Engineer: The target is a recombinase family protein from Kribbella, possibly just one domain of it, and the binder is a nanobody.

Target sequence: MTGKAPAVAYVNANLLITESEVTRVRESMARFADEWGYDLDRVHVEDRTSGRSAFNAMVTQLTAEDITTVLVPSLHHFAGIGHPVEVKNHLQLLTAGRVIPTGTT

Starting nanobody: QVQLQESGGGLVQAGGSLRLSCAASGRSGILAAPGWFRQAPGKEREFVAAINLSRNSTNYADSVKGRFTISRDNAKNTVYLQMNSLKPEDTAVYYCAAVLFESETYYDVYWGQGTQVTVSS

The two are predicted to dock like this:
């Protein structure tokens, strides 16, 4: 009887060529969240100048708000942080939750 | 530095049980966000189970839910994985892992050396 489970998302915009691609990815992730019952609170977007500050902000939000679900277009978006599968494993350990690829670029 | 040591692996027949232990020692002695992962030959390391220490809640991979139970003993700084109803597909090296925060925004993940679990039919 609870509402939608809270989630956050991570997008590495450096993998995307245009602003329209970023918009499409964000919309696809929102649609995924609606379809699968997640309350998508925030999309953290890493860009050319942010290094990993968006990722770090996401980690802070996950722990501060006790959020256990991270949506990502594909694990490839973690490549700027580290090896994608290792980053997934670290986040799942940290949250005792899940990293879910939504199936977009 | 934190050091993690797994024990309790071995050979067991399908349907059997094993209990893995992960003992932590070193700088803090306290496991922060402990969990278990496993790696079968030719596959990537996969999540098995973890404890959220602040909420005392647990999460499990779908493939082990209902059969495996993660638990901890804070007095001994030890984490356990009780594995019941074992199947041949559970055969893997099992790794203990834990997150240790160095600051509010910086953390490290520590891994054990692994313990082999082999389930025969």
């Amino acid at each position: 009887m609870t509402g939608k489970a809270p989630a956050v998302a991570y997008v590495n915009a450096n993998l995307l060529i245009t602003e329209s691609e970023v918009t499409r990815v964000r919309e696809s992730m929102a649609r995924f969240a609606d379809e699968w019952g997640y309350d998508l609170d925030r999309v953290h977007v890493e860009d050319r100048t942010s290094g990993r500050s968006a990722f770090n902000a996401m980690v802070t939000q996950l722990t501060a708000e006790d959020i256990t679900t991270v949506l990502v277009p594909s694990l490839h978006h973690f490549a700027g942080i580290g090896h994608p599968v290792e980053v997934k494993n670290h986040l799942q350990l940290l949250t005792a939750g899940r990293v879910i690829p939504t199936g977009t670029t | 530095q934190v050091q993690l040591q797994e024990s309790g692996g071995g050979l067991v027949q399908a349907g059997g049980s094993l209990r893995l232990s992960c003992a932590a020692s070193g700088r803090s002695g306290i496991l922060a966000a402990p969990g278990w992962f496993r790696q079968a030959p030719g596959k990537e390391r996969e999540f098995v189970a973890a404890i959220n220490l602040s909420r005392n809640s647990t999460n499990y991979a779908d493939s082990v839910k209902g059969r495996f139970t993660i638990s901890r003993d804070n007095a001994k700084n030890t984490v356990y994985l009780q594995m019941n109803s074992l199947k041949p597909e559970d055969t893997a090296v099992y790794y203990c892992a834990a997150v240790l925060f160095e600051s509010e925004t910086y953390y490290d993940v520590y891994w054990g050396q692994g313990t082999q679990v082999t389930v025969s039919s």

How does the starting design sit?

Analyst: Every structure and outcome here is a prediction, with no binding measurements behind it. Residues are numbered sequentially along each chain, not by an antibody scheme. The binder's framework F37 and F47 and CDR3 residues V99, F101 and V109 cover the target helix running from N89 to L94, while binder Y107 reaches V59 on another helix. In CDR2, N52 and R55 engage the target's loop residue D66, and N59 hydrogen-bonds to the backbone of target A96 and G97.

Engineer: Does A32->Y + N52->R + S57->T + E102->P reduce how well the binder holds the target?

Analyst: No, the predicted hold becomes firmer, and this mutant becomes the running best. Binder N52 hydrogen-bonds to target D66, whereas the longer arginine lies along D66 and T95 and bonds to the backbone of L62 and I67. Binder T57 only grazes the target, and Y32 and P102 make no steady contact here. Arginine's reach is a plausible cause, but the substitutions come together.

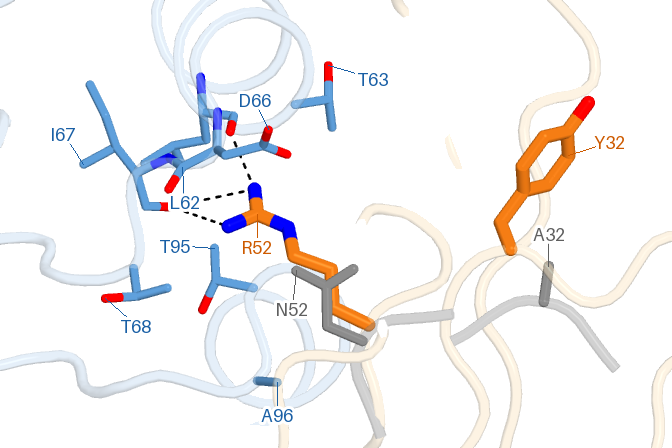
N52->R and A32->Y near target L62, D66, I67 and T95, with old side chains gray, new ones orange and target residues blue. Throughout, dashed lines are the polar contacts of just the one model drawn; some don't hold up in repeat predictions, and the text doesn't count them.

Engineer: Is A33->N + A50->L + F101->T expected to increase affinity?

Analyst: No, a large decrease is expected, and the binder has no reliable placement. In the running best, A33 touches target L94, A50 meets L93 and A96, and F101 covers V59, T63 and L94. Larger residues may crowd the alanine sites, but there are no trustworthy new contacts to confirm it.

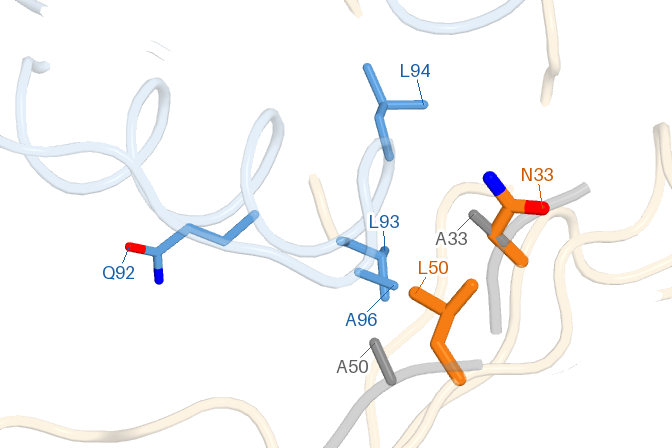
A50->L and A33->N near target Q92, L93, L94 and A96.

Engineer: Would R52->H + Y107->S disrupt binding?

Analyst: Yes, predicted binding is weakened. Histidine keeps contact with target T95 but loses D66 and the arginine's backbone hydrogen bonds. In CDR3, tyrosine rests against target F55 and H90, while serine only brushes H90. Both side chains get shorter, and either could be responsible.

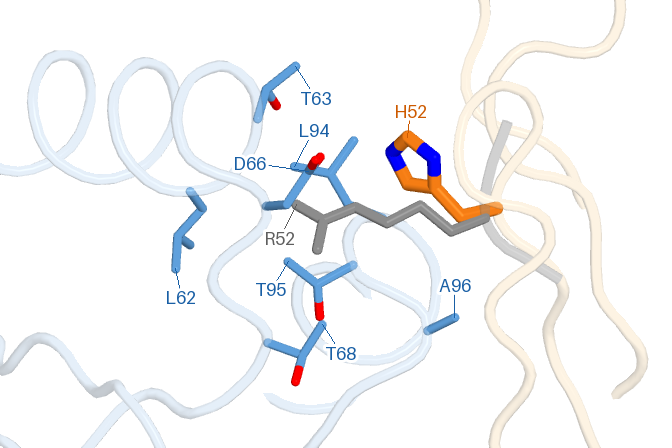
R52->H near target L62, D66 and T95.

Engineer: Is F101->R harmful or helpful to the complex?

Analyst: Helpful, by prediction, and it joins the running best. This CDR3 position gives up its contacts with target V59, T63 and L94, and the arginine finds no steady partner. Binder V109 gains contact with target L93, so the loop may settle differently, but the contacts do not really explain the improvement.

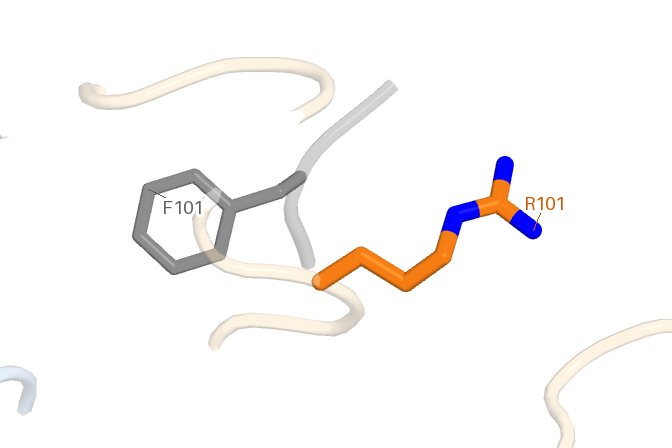
F101->R, with the old binder laid onto the new pose and no target residue close enough to be drawn.

Engineer: Can E104->P be regarded as beneficial for engaging the target?

Analyst: No, it is predicted to be inconsequential, and the running best stays. The CDR3 glutamate has no steady contact, and proline meets T60 on a target helix. That added touch apparently counts for little.

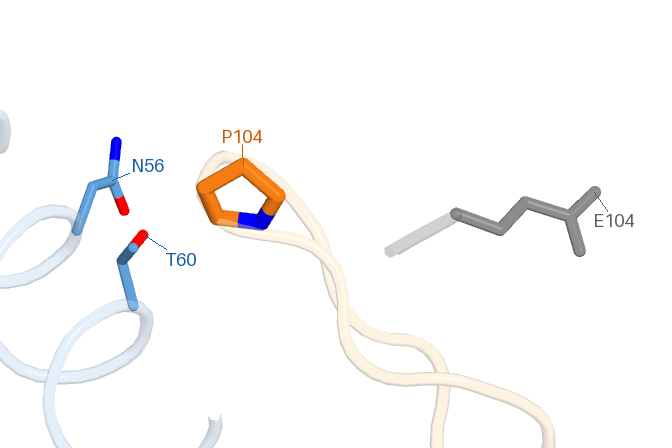
E104->P near target N56 and T60, with the old binder laid onto the new pose.

Engineer: Does A33->Y + I51->M + V109->Y loosen the binder's hold?

Analyst: Yes, the modelled hold is greatly reduced. Binder Y33 adds target T63 to the L94 contact of alanine, but its neighbour Y32, which lies against both in the running best, loses them. Binder R52 also loses its bond to target I67. Positions 51 and 109 keep their partners. The new ring at 33 may displace Y32, though it is not tested alone.

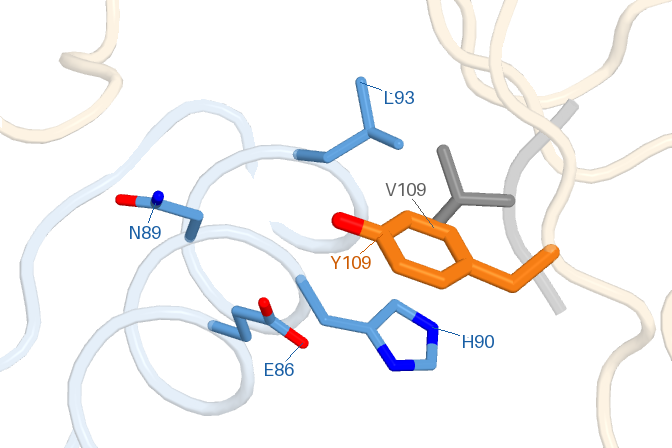
V109->Y near target N89, H90 and L93.

Engineer: Is V99->T expected to raise affinity?

Analyst: No, a decrease is expected. This CDR3 valine sits against target L94, while threonine makes only glancing contact with L93 and L94. The two are similar in shape, so the likely cost is putting a hydroxyl in place of a methyl beside greasy leucines.

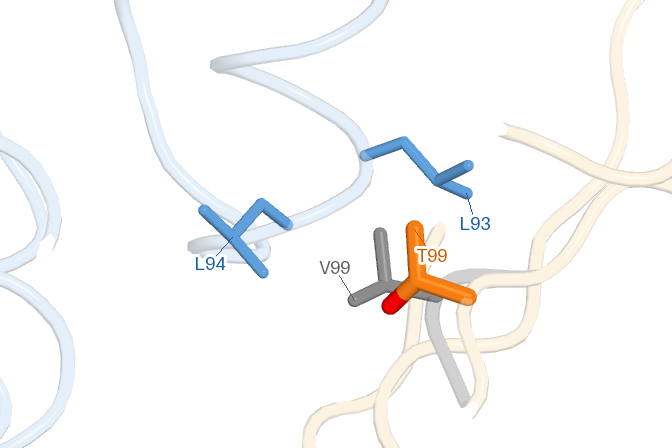
V99->T near target L93 and L94.

Engineer: Would A33->S + P34->M + E104->P disrupt binding?

Analyst: No, it enhances predicted binding and becomes the running best. In CDR1, serine trades alanine's contact with target L94 for a hydrogen bond to the L93 backbone. Binder M34 skims L93 as proline does, and P104 skims target N56. Binder R52 loses its backbone bonds, yet the design improves. Since E104->P alone is neutral, the CDR1 pair is the likelier source.

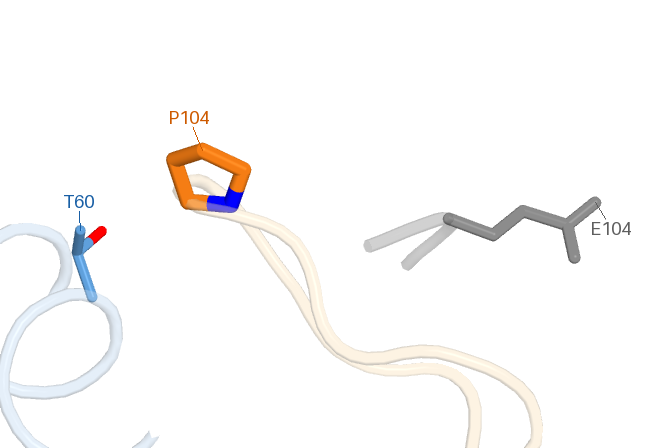
E104->P near target T60, with the old binder laid onto the new pose.

Engineer: Is T57->F + A97->P harmful or helpful?

Analyst: The prediction is helpful, and both are carried forward. In CDR2, threonine hardly reaches target A96, whereas phenylalanine lies across the loop residues D66 and T68. At the base of CDR3, proline keeps alanine's contact with target L93. The ring covers more surface and proline may stiffen the loop, but their shares cannot be separated.

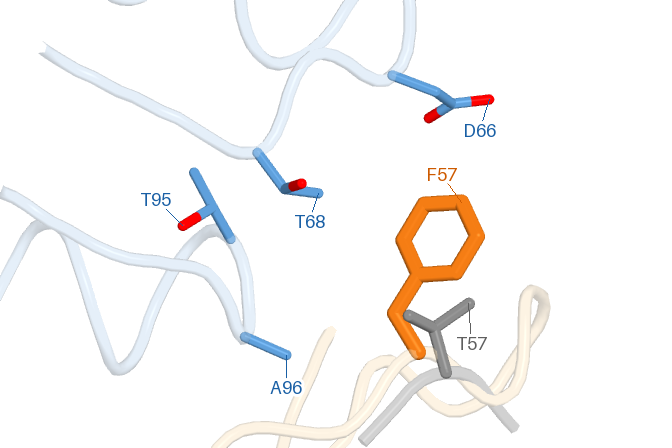
T57->F near target D66, T68 and A96.

Engineer: Can N59->Q be considered beneficial?

Analyst: No, it makes about no predicted difference and is not kept. Both amides sit against target A96, G97 and R98, but glutamine lacks asparagine's hydrogen bond to the G97 backbone. That bond seems dispensable while this stretch stays covered.

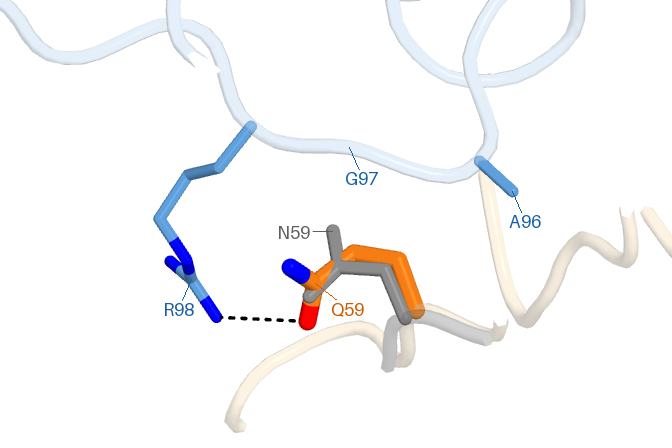
N59->Q near target A96, G97 and R98.

Engineer: Does S33->G weaken the hold on the target?

Analyst: Yes, the predicted hold is reduced. Glycine loses the hydrogen bond to the target's L93 backbone and makes no steady contact. New contacts from binder P104 and Y106 do not make up the difference. This single substitution suggests that the serine matters, although glycine may also make CDR1 floppier.

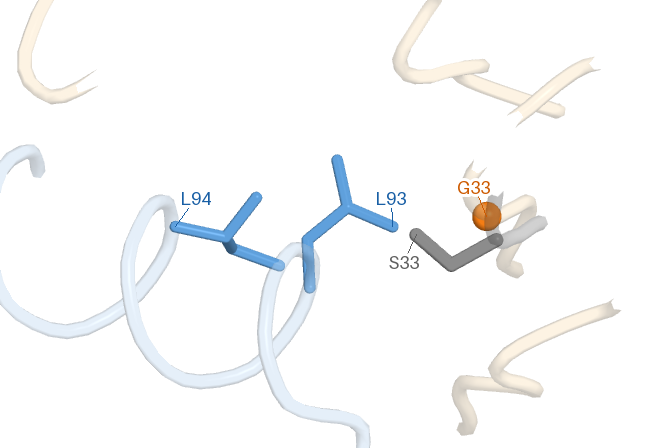
S33->G near target L93 and L94.

Engineer: Is A50->R + N59->G expected to increase affinity?

Analyst: No, a large drop is expected. Binder R50 keeps target L93 and bonds to the T95 backbone, but gives up A96. Glycine at 59 abandons target A96 through R98. Binder R52 also loses target T95, and R55 no longer lies against D66. I infer that crowding at 50, the gap at 59, or both unsettle CDR2.

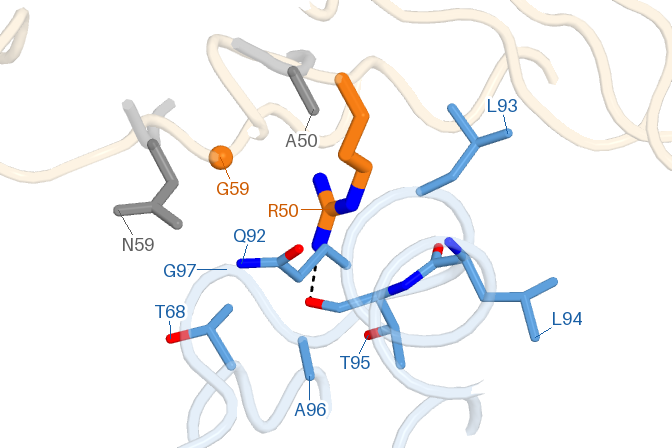
A50->R and N59->G near target L93, T95, A96 and G97.

Engineer: Would Y107->R disrupt binding?

Analyst: No, modelled binding looks undisturbed, and the running best keeps tyrosine. The ring's contact with target H90 disappears and arginine has no steady partner, while binder P104 picks up target F55. The tyrosine contact appears expendable in this design.

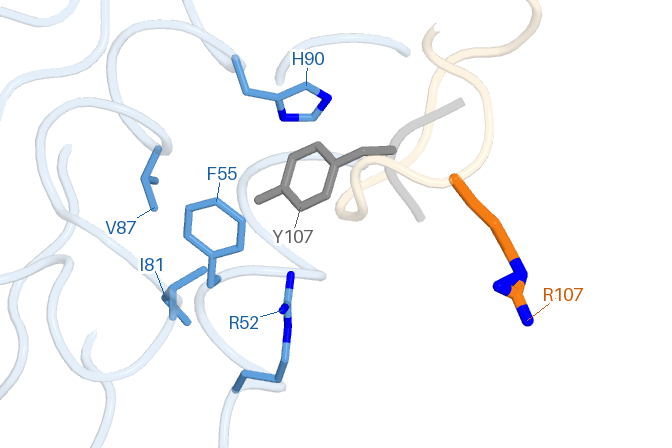
Y107->R near the target's R52, F55 and H90.

Engineer: Is Y32->K + S33->T + R52->N + P104->R harmful or helpful?

Analyst: Very harmful, as computed. Binder T33 preserves the bond to target L93, but K32 only grazes T63, where tyrosine covers T63 and L94. In the running best, binder R52 forms a salt bridge with target D66 and lies against T95 and A96, all of which asparagine scarcely reaches. Position 104 loses target N56. Losing the ring and the charge pair are plausible causes, neither isolated.

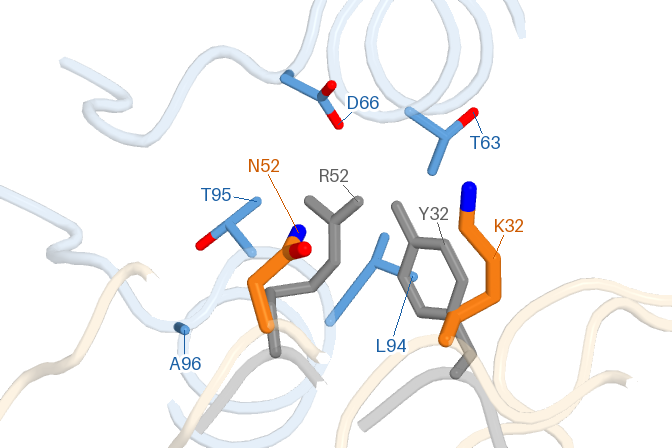
R52->N and Y32->K near target T63, D66, L94, T95 and A96.

Engineer: Can F57->T + P104->V + D108->L be regarded as beneficial?

Analyst: No, it is predicted to be strongly detrimental. Binder T57 loses the ring's contacts with target D66 and T68, V104 exchanges N56 for light contact with T60 and T63, and position 108 has no steady contact either way. Binder R101 gains a hydrogen bond to target T63 as P102 leaves it. The missing ring or a rearranged CDR3 could account for the loss.

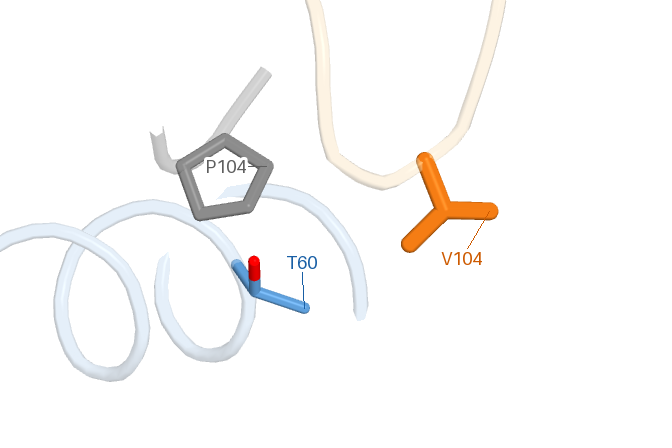
P104->V near target T60, with the old binder laid onto the new pose.

Engineer: Does Y32->K + S54->A + F57->T + V109->T reduce the hold?

Analyst: Yes, the predicted hold is far weaker, with no dependable binding arrangement. The mutant removes the rings that cover target T63, L94, D66 and T68, and puts a polar group where valine meets L93. Binder S54 has no steady contact to lose. Stripping nonpolar surface from several sites probably adds up.

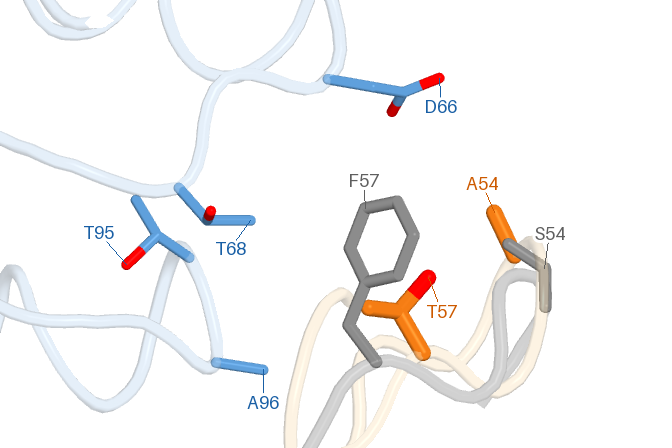
F57->T and S54->A near target D66, T68, T95 and A96.

Engineer: Is S33->M expected to increase affinity?

Analyst: No, a large decrease is expected. Methionine reaches target L94 and A96 but cannot make serine's side-chain hydrogen bond to the L93 backbone. Binder A50, R52 and R55 also lose contact surface on target L93, T95 and D66, respectively. It fares worse than glycine, which suggests that bulk here pushes neighbouring residues out of place.

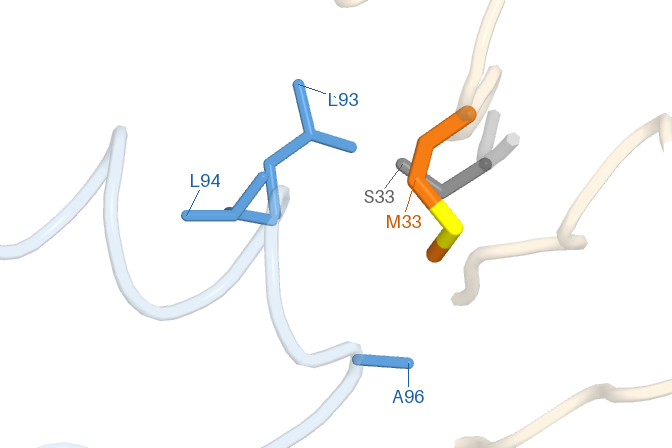
S33->M near target L93, L94 and A96.

Engineer: Would G29->S + L31->I + S54->R + F57->T disrupt binding?

Analyst: Yes, predicted binding is impaired. Binder positions 29, 31 and 54 have no steady contact before or after. At 57, the ring's cover of target D66 and T68 shrinks to a light touch on T68 and A96. That makes F57->T the likeliest cause, though the others could alter loop shape.

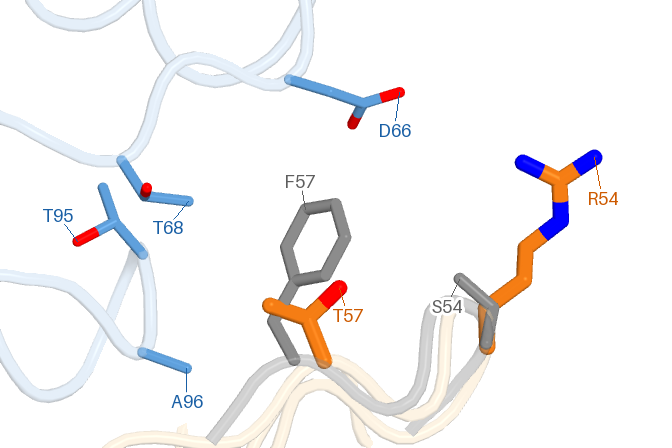
F57->T and S54->R near target D66, T68, T95 and A96.

Engineer: Which design is best overall?

Analyst: The one completed by T57->F + A97->P. Relative to the start, it carries A32->Y + A33->S + P34->M + N52->R + S57->F + A97->P + F101->R + E102->P + E104->P. It is predicted to bind far better, with a confidently modelled interface.

Final nanobody: QVQLQESGGGLVQAGGSLRLSCAASGRSGILYSMGWFRQAPGKEREFVAAIRLSRNFTNYADSVKGRFTISRDNAKNTVYLQMNSLKPEDTAVYYCPAVLRPSPTYYDVYWGQGTQVTVSS

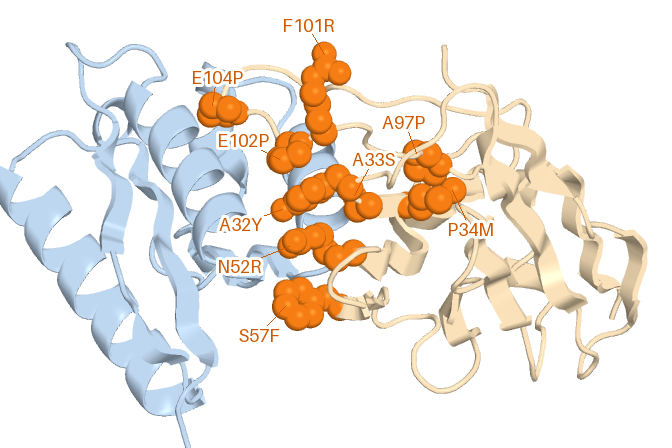
The whole final complex, with the target pale blue, the binder pale orange and side chains that differ from the start as orange spheres.

Engineer: What does this target want from a binder?

Analyst: The predictions favor nonpolar cover for the target's L93 and L94, supplied by binder Y32, F37, A50, P97, V99 and V109. Within that patch, they favor a small hydrogen-bond donor at binder 33, with serine reaching the L93 backbone. Around target D66 and T68, they favor arginines at binder 52 and 55 and an aromatic ring at 57. The evidence for 32, 52 and 57 comes from combined substitutions, and 37 and 55 are never varied.

Binder 59 accepts either amide, 107 tolerates arginine, and 101 does better as an arginine without steady contact than as a phenylalanine touching the target. The predictions argue against bulk or glycine at 33 and a hydroxyl at 99, and less directly against enlarging 50 or shortening 52 and 57.